# Side-chain swaps in a minibinder against a VOC domain protein

The target is a VOC domain-containing protein, named for the vicinal oxygen chelate fold. The sequence used here may be just one domain of it.

Target sequence: MTVTHVWPTLTYANARTAIAFLVGVFGFVEKAVYGEGDRVDHAQLDWPEGGGIMLGSRRDDSVLAELPTGVGSVYLVTDRPDELHDRARAAGATIVKGLTDEDYGSRGFTCRDPEGVFWSFGTYAGE

The site lies mainly along two target helices, with a neighbouring strand and loops at its edge. It mixes small and hydrophobic residues with charged ones. The binder is a helical miniprotein of 69 residues.

Starting design: SSQPEQFERLAEAFYRTTRRLRERGEPDEVVAARNDELFNRLFAAFAAARSEEEYRRRVEDFIEEVRRR

This is the structural model for those sequences.
């Protein structure tokens, strides 16, 4: 098994809604969700092709309390960008950059989640 | 301010379906296949709609159908 060493961490005003969107629309795998009611103290979502993210509800007692919710940009590698684009569009996500073949050898798109975080999907797997 | 927008309710409906299957112990492949089936139904609704208003109405019906199952 490959160990993930870098985890983007995201803060949401409505973290339950964010988890539902990321899992239900993008296809993240829910690995852990801790919290009560509408509050999420910690969640881990895994990307099926490797890696993942962590997220939680905004909290005034967090060292990250000054970071606005809905701020972030995450790039995810996929071999099925067209399918993900169609899912995002059908589910009502805002497409901010449509499906494009880039000169550097990637096909992908960018959309925003309900709180405005940017999610880019592409076939470019890094250098 | 306790009435979530349609797209949020749609995402919740997909999530509830995948969560119920996971709680029954279904493997990830079965959960993914169910999710794909739900999106294929959304694609059909999107293709059939002649306006955004008609699409939103079809999505509302879809949300209610998914929640009953």
């Amino acid at each position: 098994m490959t160990v993930t060493h870098v985890w983007p961490t995201l803060t949401y005003a409505n973290a339950r809604t964010a988890i539902a969107f990321l899992v239900g629309v993008f296809g993240f795998v829910e690995k852990a969700v801790y919290g009560e009611g509408d509050r999420v103290d910690h969640a881990q979502l895994d990307w099926p092709e490797g890696g993942g993210i962590m997220l939680g509800s905004r909290r005034d007692d967090s060292v990250l309390a000054e970071l606005p919710t809905g701020v972030g940009s995450v790039y995810l590698v996929t071999d099925r960008p067209d399918e993900l684009h169609d899912r995002a569009r059908a589910a009502g996500a805002t497409i901010v950059k449509g499906l494009t073949d880039e000169d550097y050898g990637s096909r992908g798109f960018t959309c925003r989640d309900p709180e405005g975080v940017f999610w880019s999907f592409g076939t470019y797997a890094g250098e | 301010s306790s009435q979530p927008e349609q797209f949020e309710r749609l995402a919740e409906a997909f999530y509830r379906t995948t969560r119920r299957l996971r709680e029954r112990g279904e493997p990830d492949e079965v959960v993914a296949a169910r999710n794909d089936e739900l999106f294929n139904r959304l694609f059909a609704a999107f293709a059939a709609a002649r306006s955004e208003e008609e699409y939103r109405r079809r999505v509302e019906d879809f949300i209610e159908e998914v929640r009953r199952r």

Every structure here is a computer model, and every effect on binding is predicted by evaluating those models, not measured. Each trial makes one or more swaps in the current lead, the best design so far, and is judged against it. Swaps always refer to binder residues.

## Trial 1: Asn35Phe

Q: Binder Asn35, in helix 2, hydrogen-bonds to target Arg87 and the backbone of target Gly24. What happens with phenylalanine in its place?

A: The swap is predicted to be very harmful, and the model cannot place the binder reliably. A phenyl ring can make neither hydrogen bond, and it is probably too bulky to sit so near the target backbone.

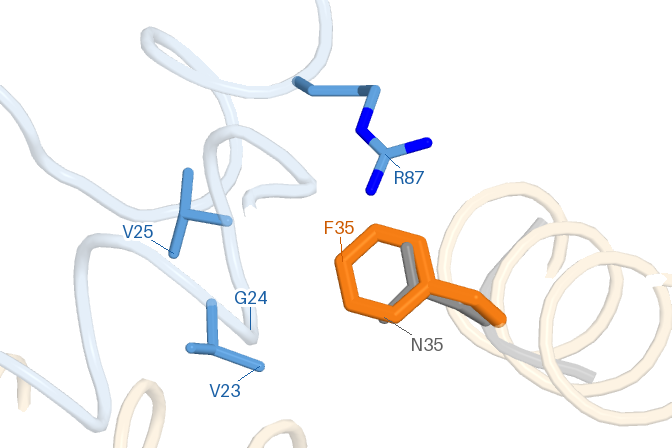
Asn35Phe laid onto the earlier design's pose, with the old side chain gray, the new one orange, and target Val23, Gly24, Val25 and Arg87 blue. The close-ups each come from a single predicted structure, whose polar contacts are dashed; a bond that most other predictions lack is treated as absent in the text.

## Trial 2: Tyr15Asp

Q: In binder helix 1, Tyr15 rests against target Ile19, Ala20, Val23 and Glu30, and hydrogen-bonds to that glutamate. How does aspartate compare?

A: It comes out as severely harmful in the prediction, with no dependable binding geometry. Aspartate likely leaves the hydrophobic patch uncovered while bringing a negative charge toward target Glu30.

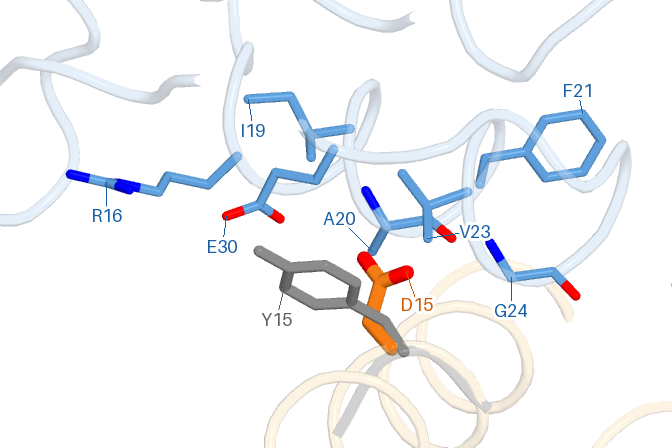
Tyr15Asp overlaid on the earlier pose, near target Ile19, Ala20, Val23 and Glu30.

## Trial 3: Glu8Arg

Q: Binder Glu8, in helix 1, lies against target Thr17. What does reversing its charge with arginine do?

A: This swap is predicted to be very helpful, and the variant becomes the current lead. Arg8 still touches target Thr17. Elsewhere, binder Asp36 gains a salt bridge to target Arg80, binder Phe7 trades target Pro114 for Ala91, and binder Leu42 loses contact with target Ala90. Arg8 has no new partner of its own, so the benefit may come from a small shift in how the whole binder sits.

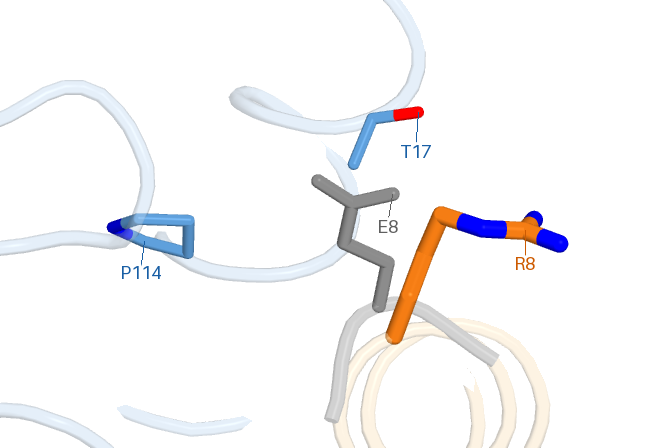
Glu8Arg with target Thr17 and Pro114.

## Trial 4: Tyr15Met

Q: Binder Tyr15 covers target Ile19, Ala20 and Val23 and hydrogen-bonds to target Glu30. What if it becomes methionine?

A: The predicted effect is strongly harmful, and no convincing complex emerges. Methionine is hydrophobic but has neither a flat ring nor a hydroxyl, which suggests that greasiness alone is not enough here.

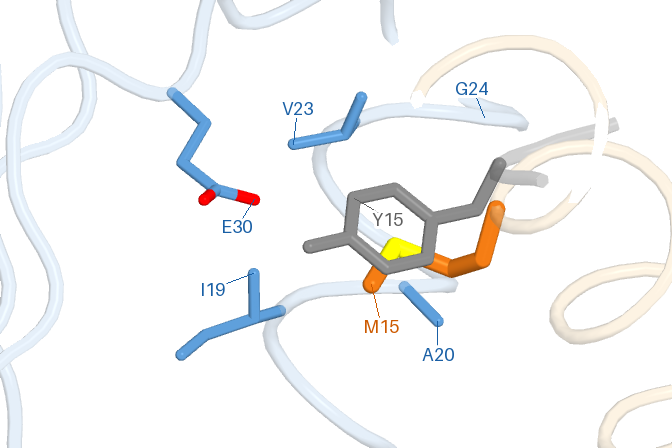
Tyr15Met beside target Ile19, Ala20, Val23 and Glu30.

## Trial 5: Phe39Tyr

Q: Phe39, in binder helix 2, presses against target Val25 and Arg87. Tyrosine adds a hydroxyl to its ring, but to what effect?

A: The addition is predicted to be highly harmful, leaving the binder's placement uncertain. The ring tip may occupy a snug space with neither room nor a partner for a polar group.

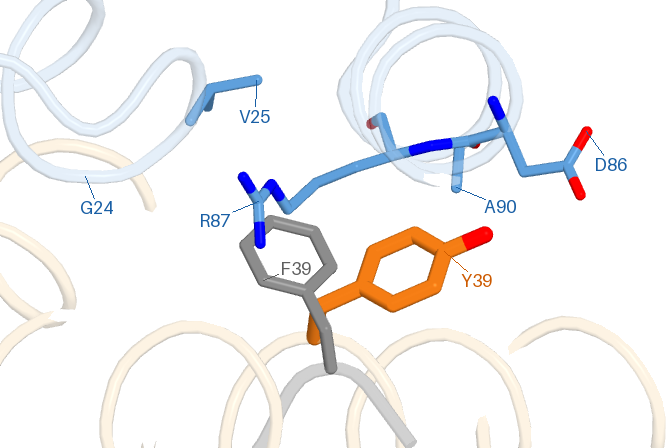
Phe39Tyr among target Val25, Asp86, Arg87 and Ala90.

## Trial 6: Asp28Val

Q: Binder Asp28, in helix 2, only grazes target Val29. How does valine fare there?

A: Valine is predicted to be very harmful. It does settle against target Val29, and binder Leu42 regains target Ala90, so the contacts do not explain the result. One possibility lies within the binder: aspartate suits the start of a helix better than branched valine does.

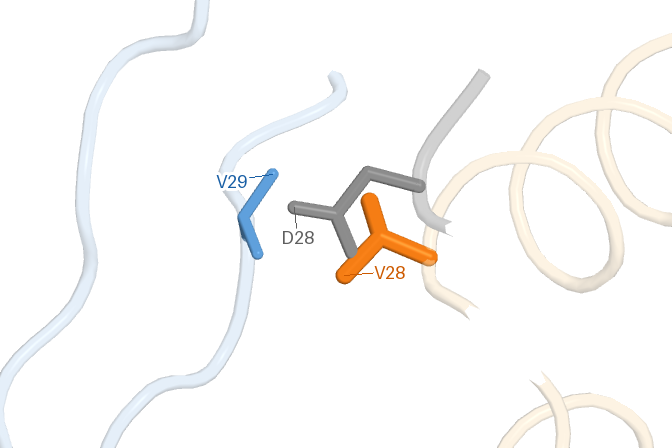
Asp28Val next to target Val29.

## Trial 7: Asp28Gln and Asp36Gln

Q: Binder Asp28 brushes target Val29. Further along helix 2, Asp36 forms salt bridges with target Arg80 and Arg87, close to the like-charged target Glu83. What if both aspartates become glutamine?

A: Together the swaps are predicted to be severely harmful, and the model finds no trustworthy arrangement. Losing the salt bridges plausibly outweighs any relief from repulsion, though the two swaps cannot be judged separately.

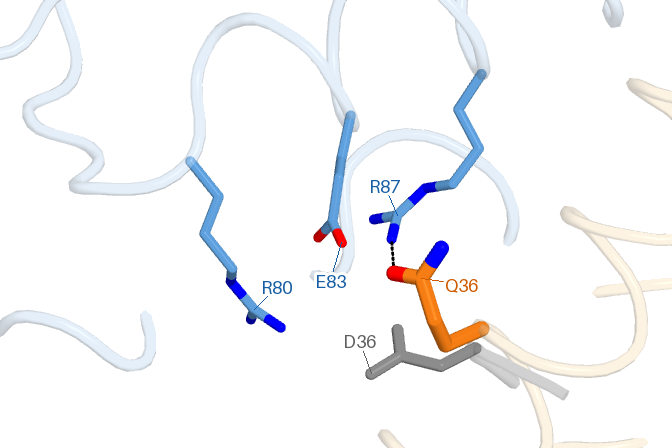
Asp36Gln with target Arg80, Glu83 and Arg87.

## Trial 8: Ala11Leu

Q: Ala11, in binder helix 1, sits against target Phe21. What does the larger leucine do in this spot?

A: By prediction it is very harmful, with no well-defined complex. Alanine probably lets the binder and target helices approach closely, whereas leucine would wedge them apart.

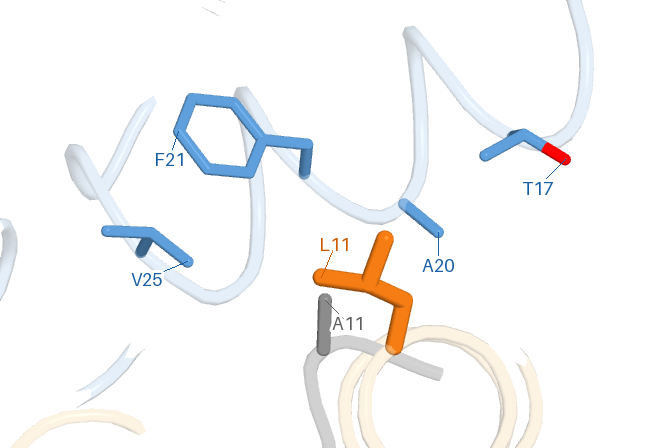
Ala11Leu facing target Thr17, Ala20, Phe21 and Val25.

## Trial 9: Ala11Val

Q: Valine is a smaller step up from binder Ala11. How does it do opposite target Phe21?

A: It too is predicted to be strongly harmful, and the binder's position is again unresolved. Valine branches right beside the backbone, which may both crowd the contact and weaken the helix.

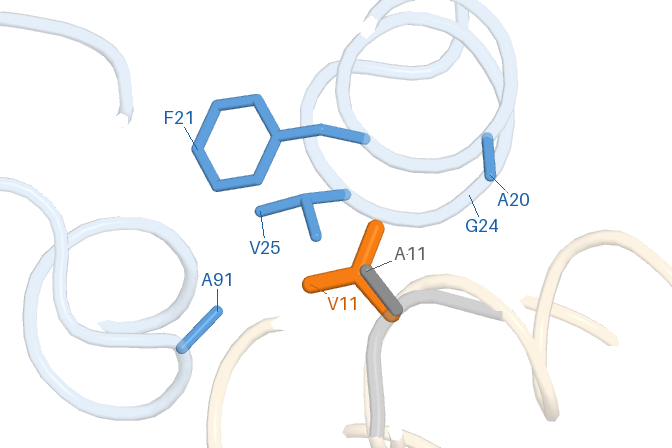
Ala11Val superimposed on the earlier pose, near target Ala20, Phe21, Val25 and Ala91.

## Trial 10: Phe39Asn

Q: What follows when binder Phe39, lying on target Val25 and Arg87, becomes the smaller, polar asparagine?

A: A very harmful effect is predicted, with no reliable docking. A short amide probably cannot replace the broad surface that the ring offers to the valine and the arginine's hydrocarbon stem.

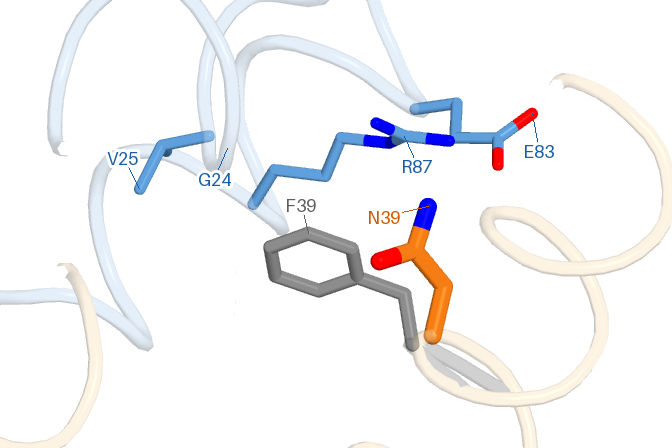
Phe39Asn laid onto the earlier pose, with target Gly24, Val25, Glu83 and Arg87.

## Trial 11: Phe7Tyr

Q: In the current lead, Phe7 of helix 1 touches target Ala91 and Gly92. How does tyrosine compare?

A: Tyrosine is predicted to be highly harmful, and the model settles on no clear binding mode. Its hydroxyl may be pushed against the target, shedding water without gaining a good hydrogen bond.

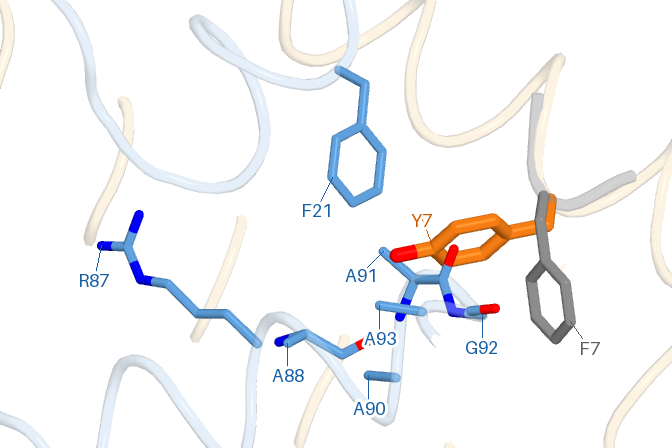
Phe7Tyr overlaid on the earlier pose, near target Phe21, Ala90, Ala91 and Gly92.

## Trial 12: Phe39Asp

Q: Binder Phe39 contacts target Val25 and the positively charged Arg87. What does a negative aspartate do there?

A: The swap is severely harmful in the prediction and yields no credible pose. Any attraction to the arginine apparently fails to repay the lost ring. Taken with tyrosine and asparagine, this points to a need for a fully nonpolar side chain of the right size.

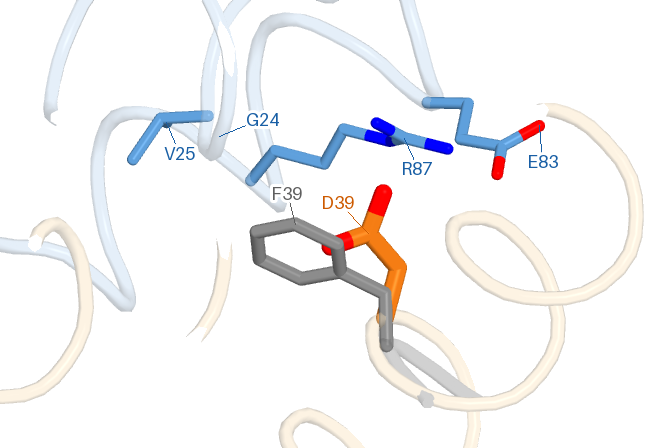
Phe39Asp placed on the earlier pose, beside target Gly24, Val25, Glu83 and Arg87.

## Trial 13: Phe7Thr and Asp36Glu

Q: Binder Phe7 meets target Ala91 and Gly92, while binder Asp36 pairs with target Arg80 and Arg87 near Glu83. What comes of threonine at 7 and glutamate at 36?

A: The pair is predicted to be very harmful, and the complex becomes uncertain. Threonine may be too short to reach the target, or the longer glutamate may misplace its charge. Either or both could be responsible.

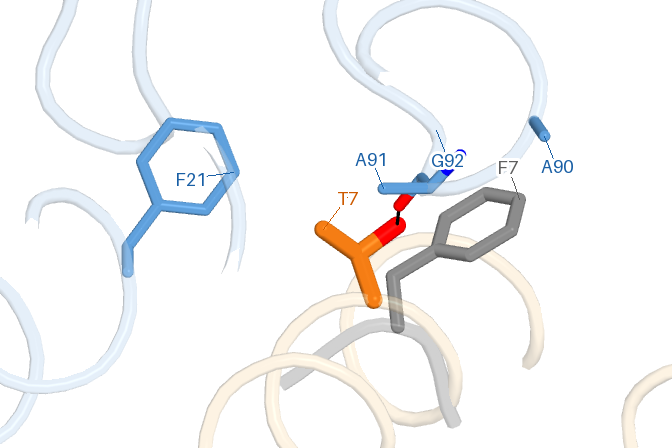
Phe7Thr with target Phe21, Ala90, Ala91 and Gly92.

## Trial 14: Arg22Gln and Ala32Val

Q: Binder Arg22, in helix 1, leans on target Val29, while Ala32, in binder helix 2, has no consistent target partner. What happens with glutamine at 22 and valine at 32?

A: The combination is predicted to be helpful, and both swaps join Arg8 in the current lead. Gln22 hydrogen-bonds to the backbone of target Glu30, and Val32 reaches target Pro48. Binder Arg19 now touches target Glu30 as well, and binder Asp28 forms a salt bridge with target Lys31. A closer fit along the target's strand likely explains the gain, but neither swap can take the credit alone.

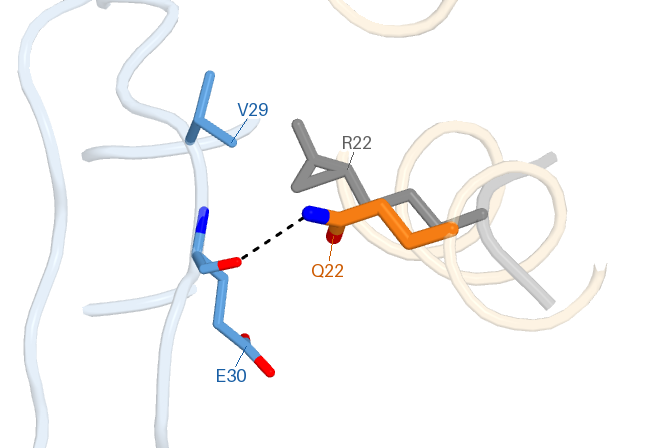
Arg22Gln beside target Val29 and Glu30.

## Trial 15: Ala11Val

Q: Binder Ala11 still rests on target Phe21. How does valine behave in the updated lead?

A: Once more it is predicted to be very harmful. This time the model does place it, against target Ala20, Phe21 and Val25. In such a narrow space, the extra contacts may reflect crowding.

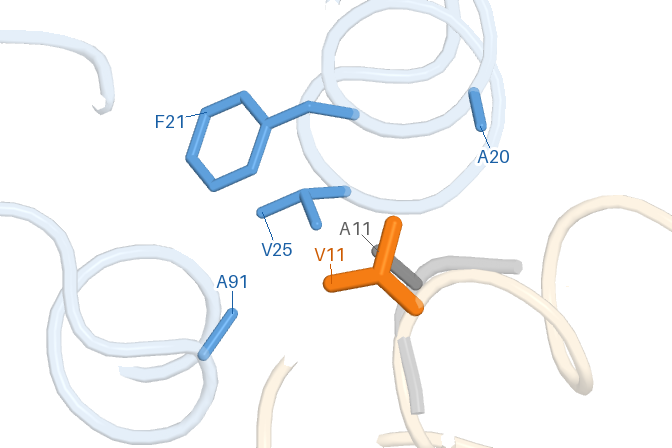
Ala11Val among target Ala20, Phe21, Val25 and Ala91.

## Trial 16: Tyr15Leu

Q: What if leucine replaces binder Tyr15, which spans target Ile19, Ala20 and Val23 and hydrogen-bonds to target Glu30?

A: Leucine is predicted to be strongly harmful, with no dependable placement. Like aspartate and methionine, it lacks tyrosine's pairing of a ring with a hydrogen-bond donor, which this patch seems to need.

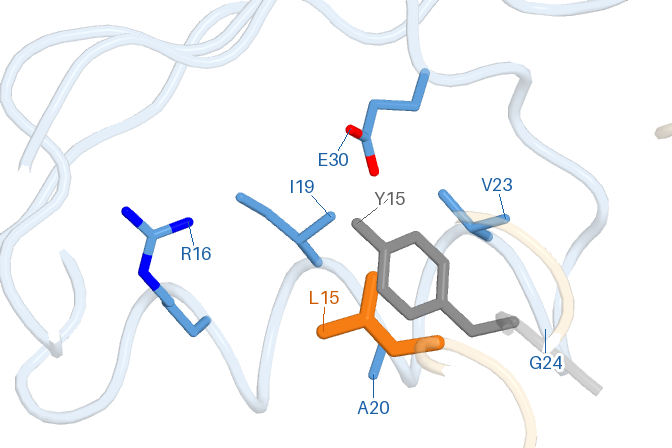
Tyr15Leu near target Ile19, Ala20, Val23 and Glu30.

## Trial 17: Gln22Arg and Asn40Arg

Q: Binder Gln22 hydrogen-bonds to the backbone of target Glu30, and Asn40, in binder helix 2, makes no lasting target contact. What does arginine at both positions do?

A: The double swap is computed to be very harmful, and no clear complex forms. Restoring Arg22 probably costs the backbone bond, while Arg40 may be repelled by the target arginines facing helix 2. Earlier leads dock with Arg22, so that residue alone is an unlikely explanation.

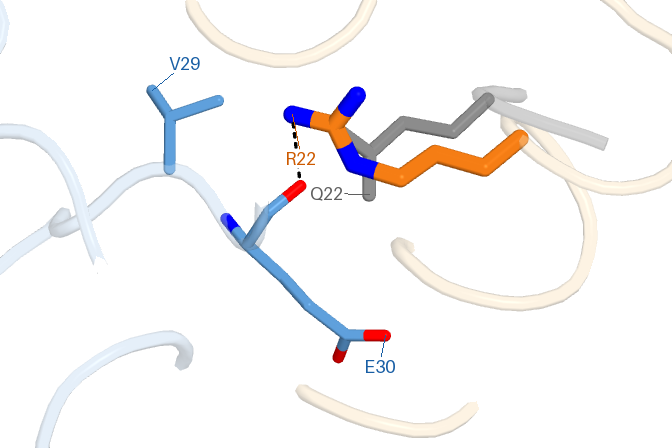
Gln22Arg with target Val29 and Glu30.

## Trial 18: Phe46Leu

Q: Phe46, in binder helix 2, touches target Arg89 in the starting design but has no regular target partner in the current lead. How does leucine do here?

A: The swap is predicted to be helpful and is kept. Leu46 has no regular target partner either, so contacts do not account for the gain. Leucine favors helices and may simply support the binder's own shape.

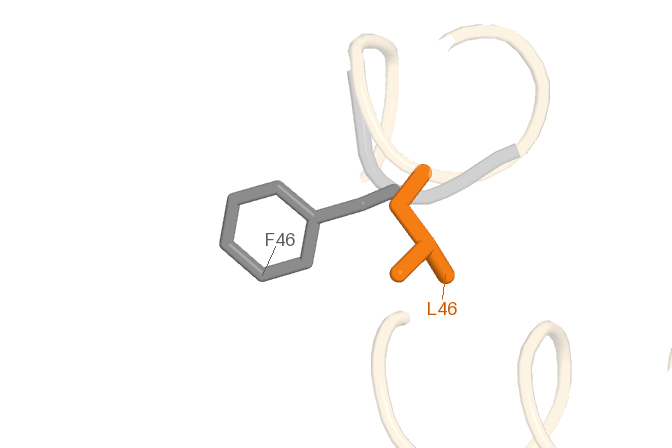
Phe46Leu, with no target residue close enough to be drawn.

## The resulting design

The best design overall comes from trial 18 and carries Glu8Arg, Arg22Gln, Ala32Val and Phe46Leu. Its predicted binding is far better than that of the starting design, and its interface is modelled with confidence.

Final sequence: SSQPEQFRRLAEAFYRTTRRLQERGEPDEVVVARNDELFNRLFAALAAARSEEEYRRRVEDFIEEVRRR

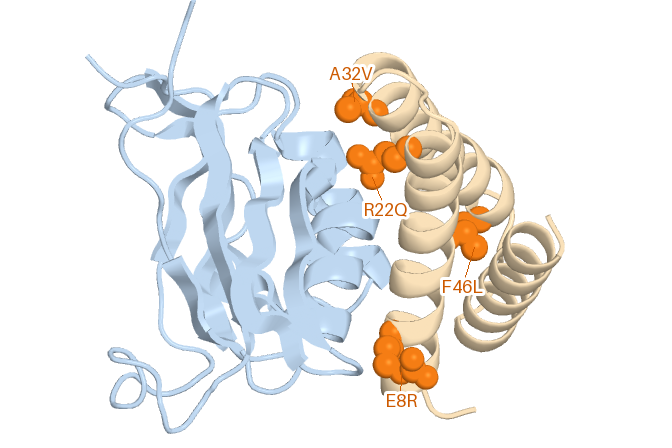
The whole final complex, with the target pale blue, the binder pale orange, and side chains that differ from the start as orange spheres.

## What this target wants from a binder

The predictions favor a closely fitted aromatic core. On the binder, that means Phe7 against target Ala90, Ala91 and Gly92, Phe39 against target Val25 and Arg87, and Tyr15 across target Ile19, Ala20 and Val23 with a hydrogen bond to Glu30. Binder position 11 does best as a small alanine opposite target Phe21. Binder Phe14 and Phe43 add packing, though no trial tests them.

Around this core, the favored binder residues are mostly polar: Asn35 for target Gly24 and Arg87, Asp36 for target Arg80 and Arg87, Asp28 for target Lys31, and Arg8 beside target Thr17. Binder Gln22 and Val32 are favored as a pair, meeting the target's Glu30 backbone and Pro48. Just off the interface, leucine is preferred to phenylalanine at binder position 46.

The predictions argue against enlarging binder Ala11, adding a hydroxyl to Phe7 or Phe39, removing the ring at 15 or 39, or trading Asp28 or Asn35 for a hydrophobic residue. Extra contacts alone are a poor guide, since valine at 11 or 28 touches more of the target and is still predicted to be very harmful.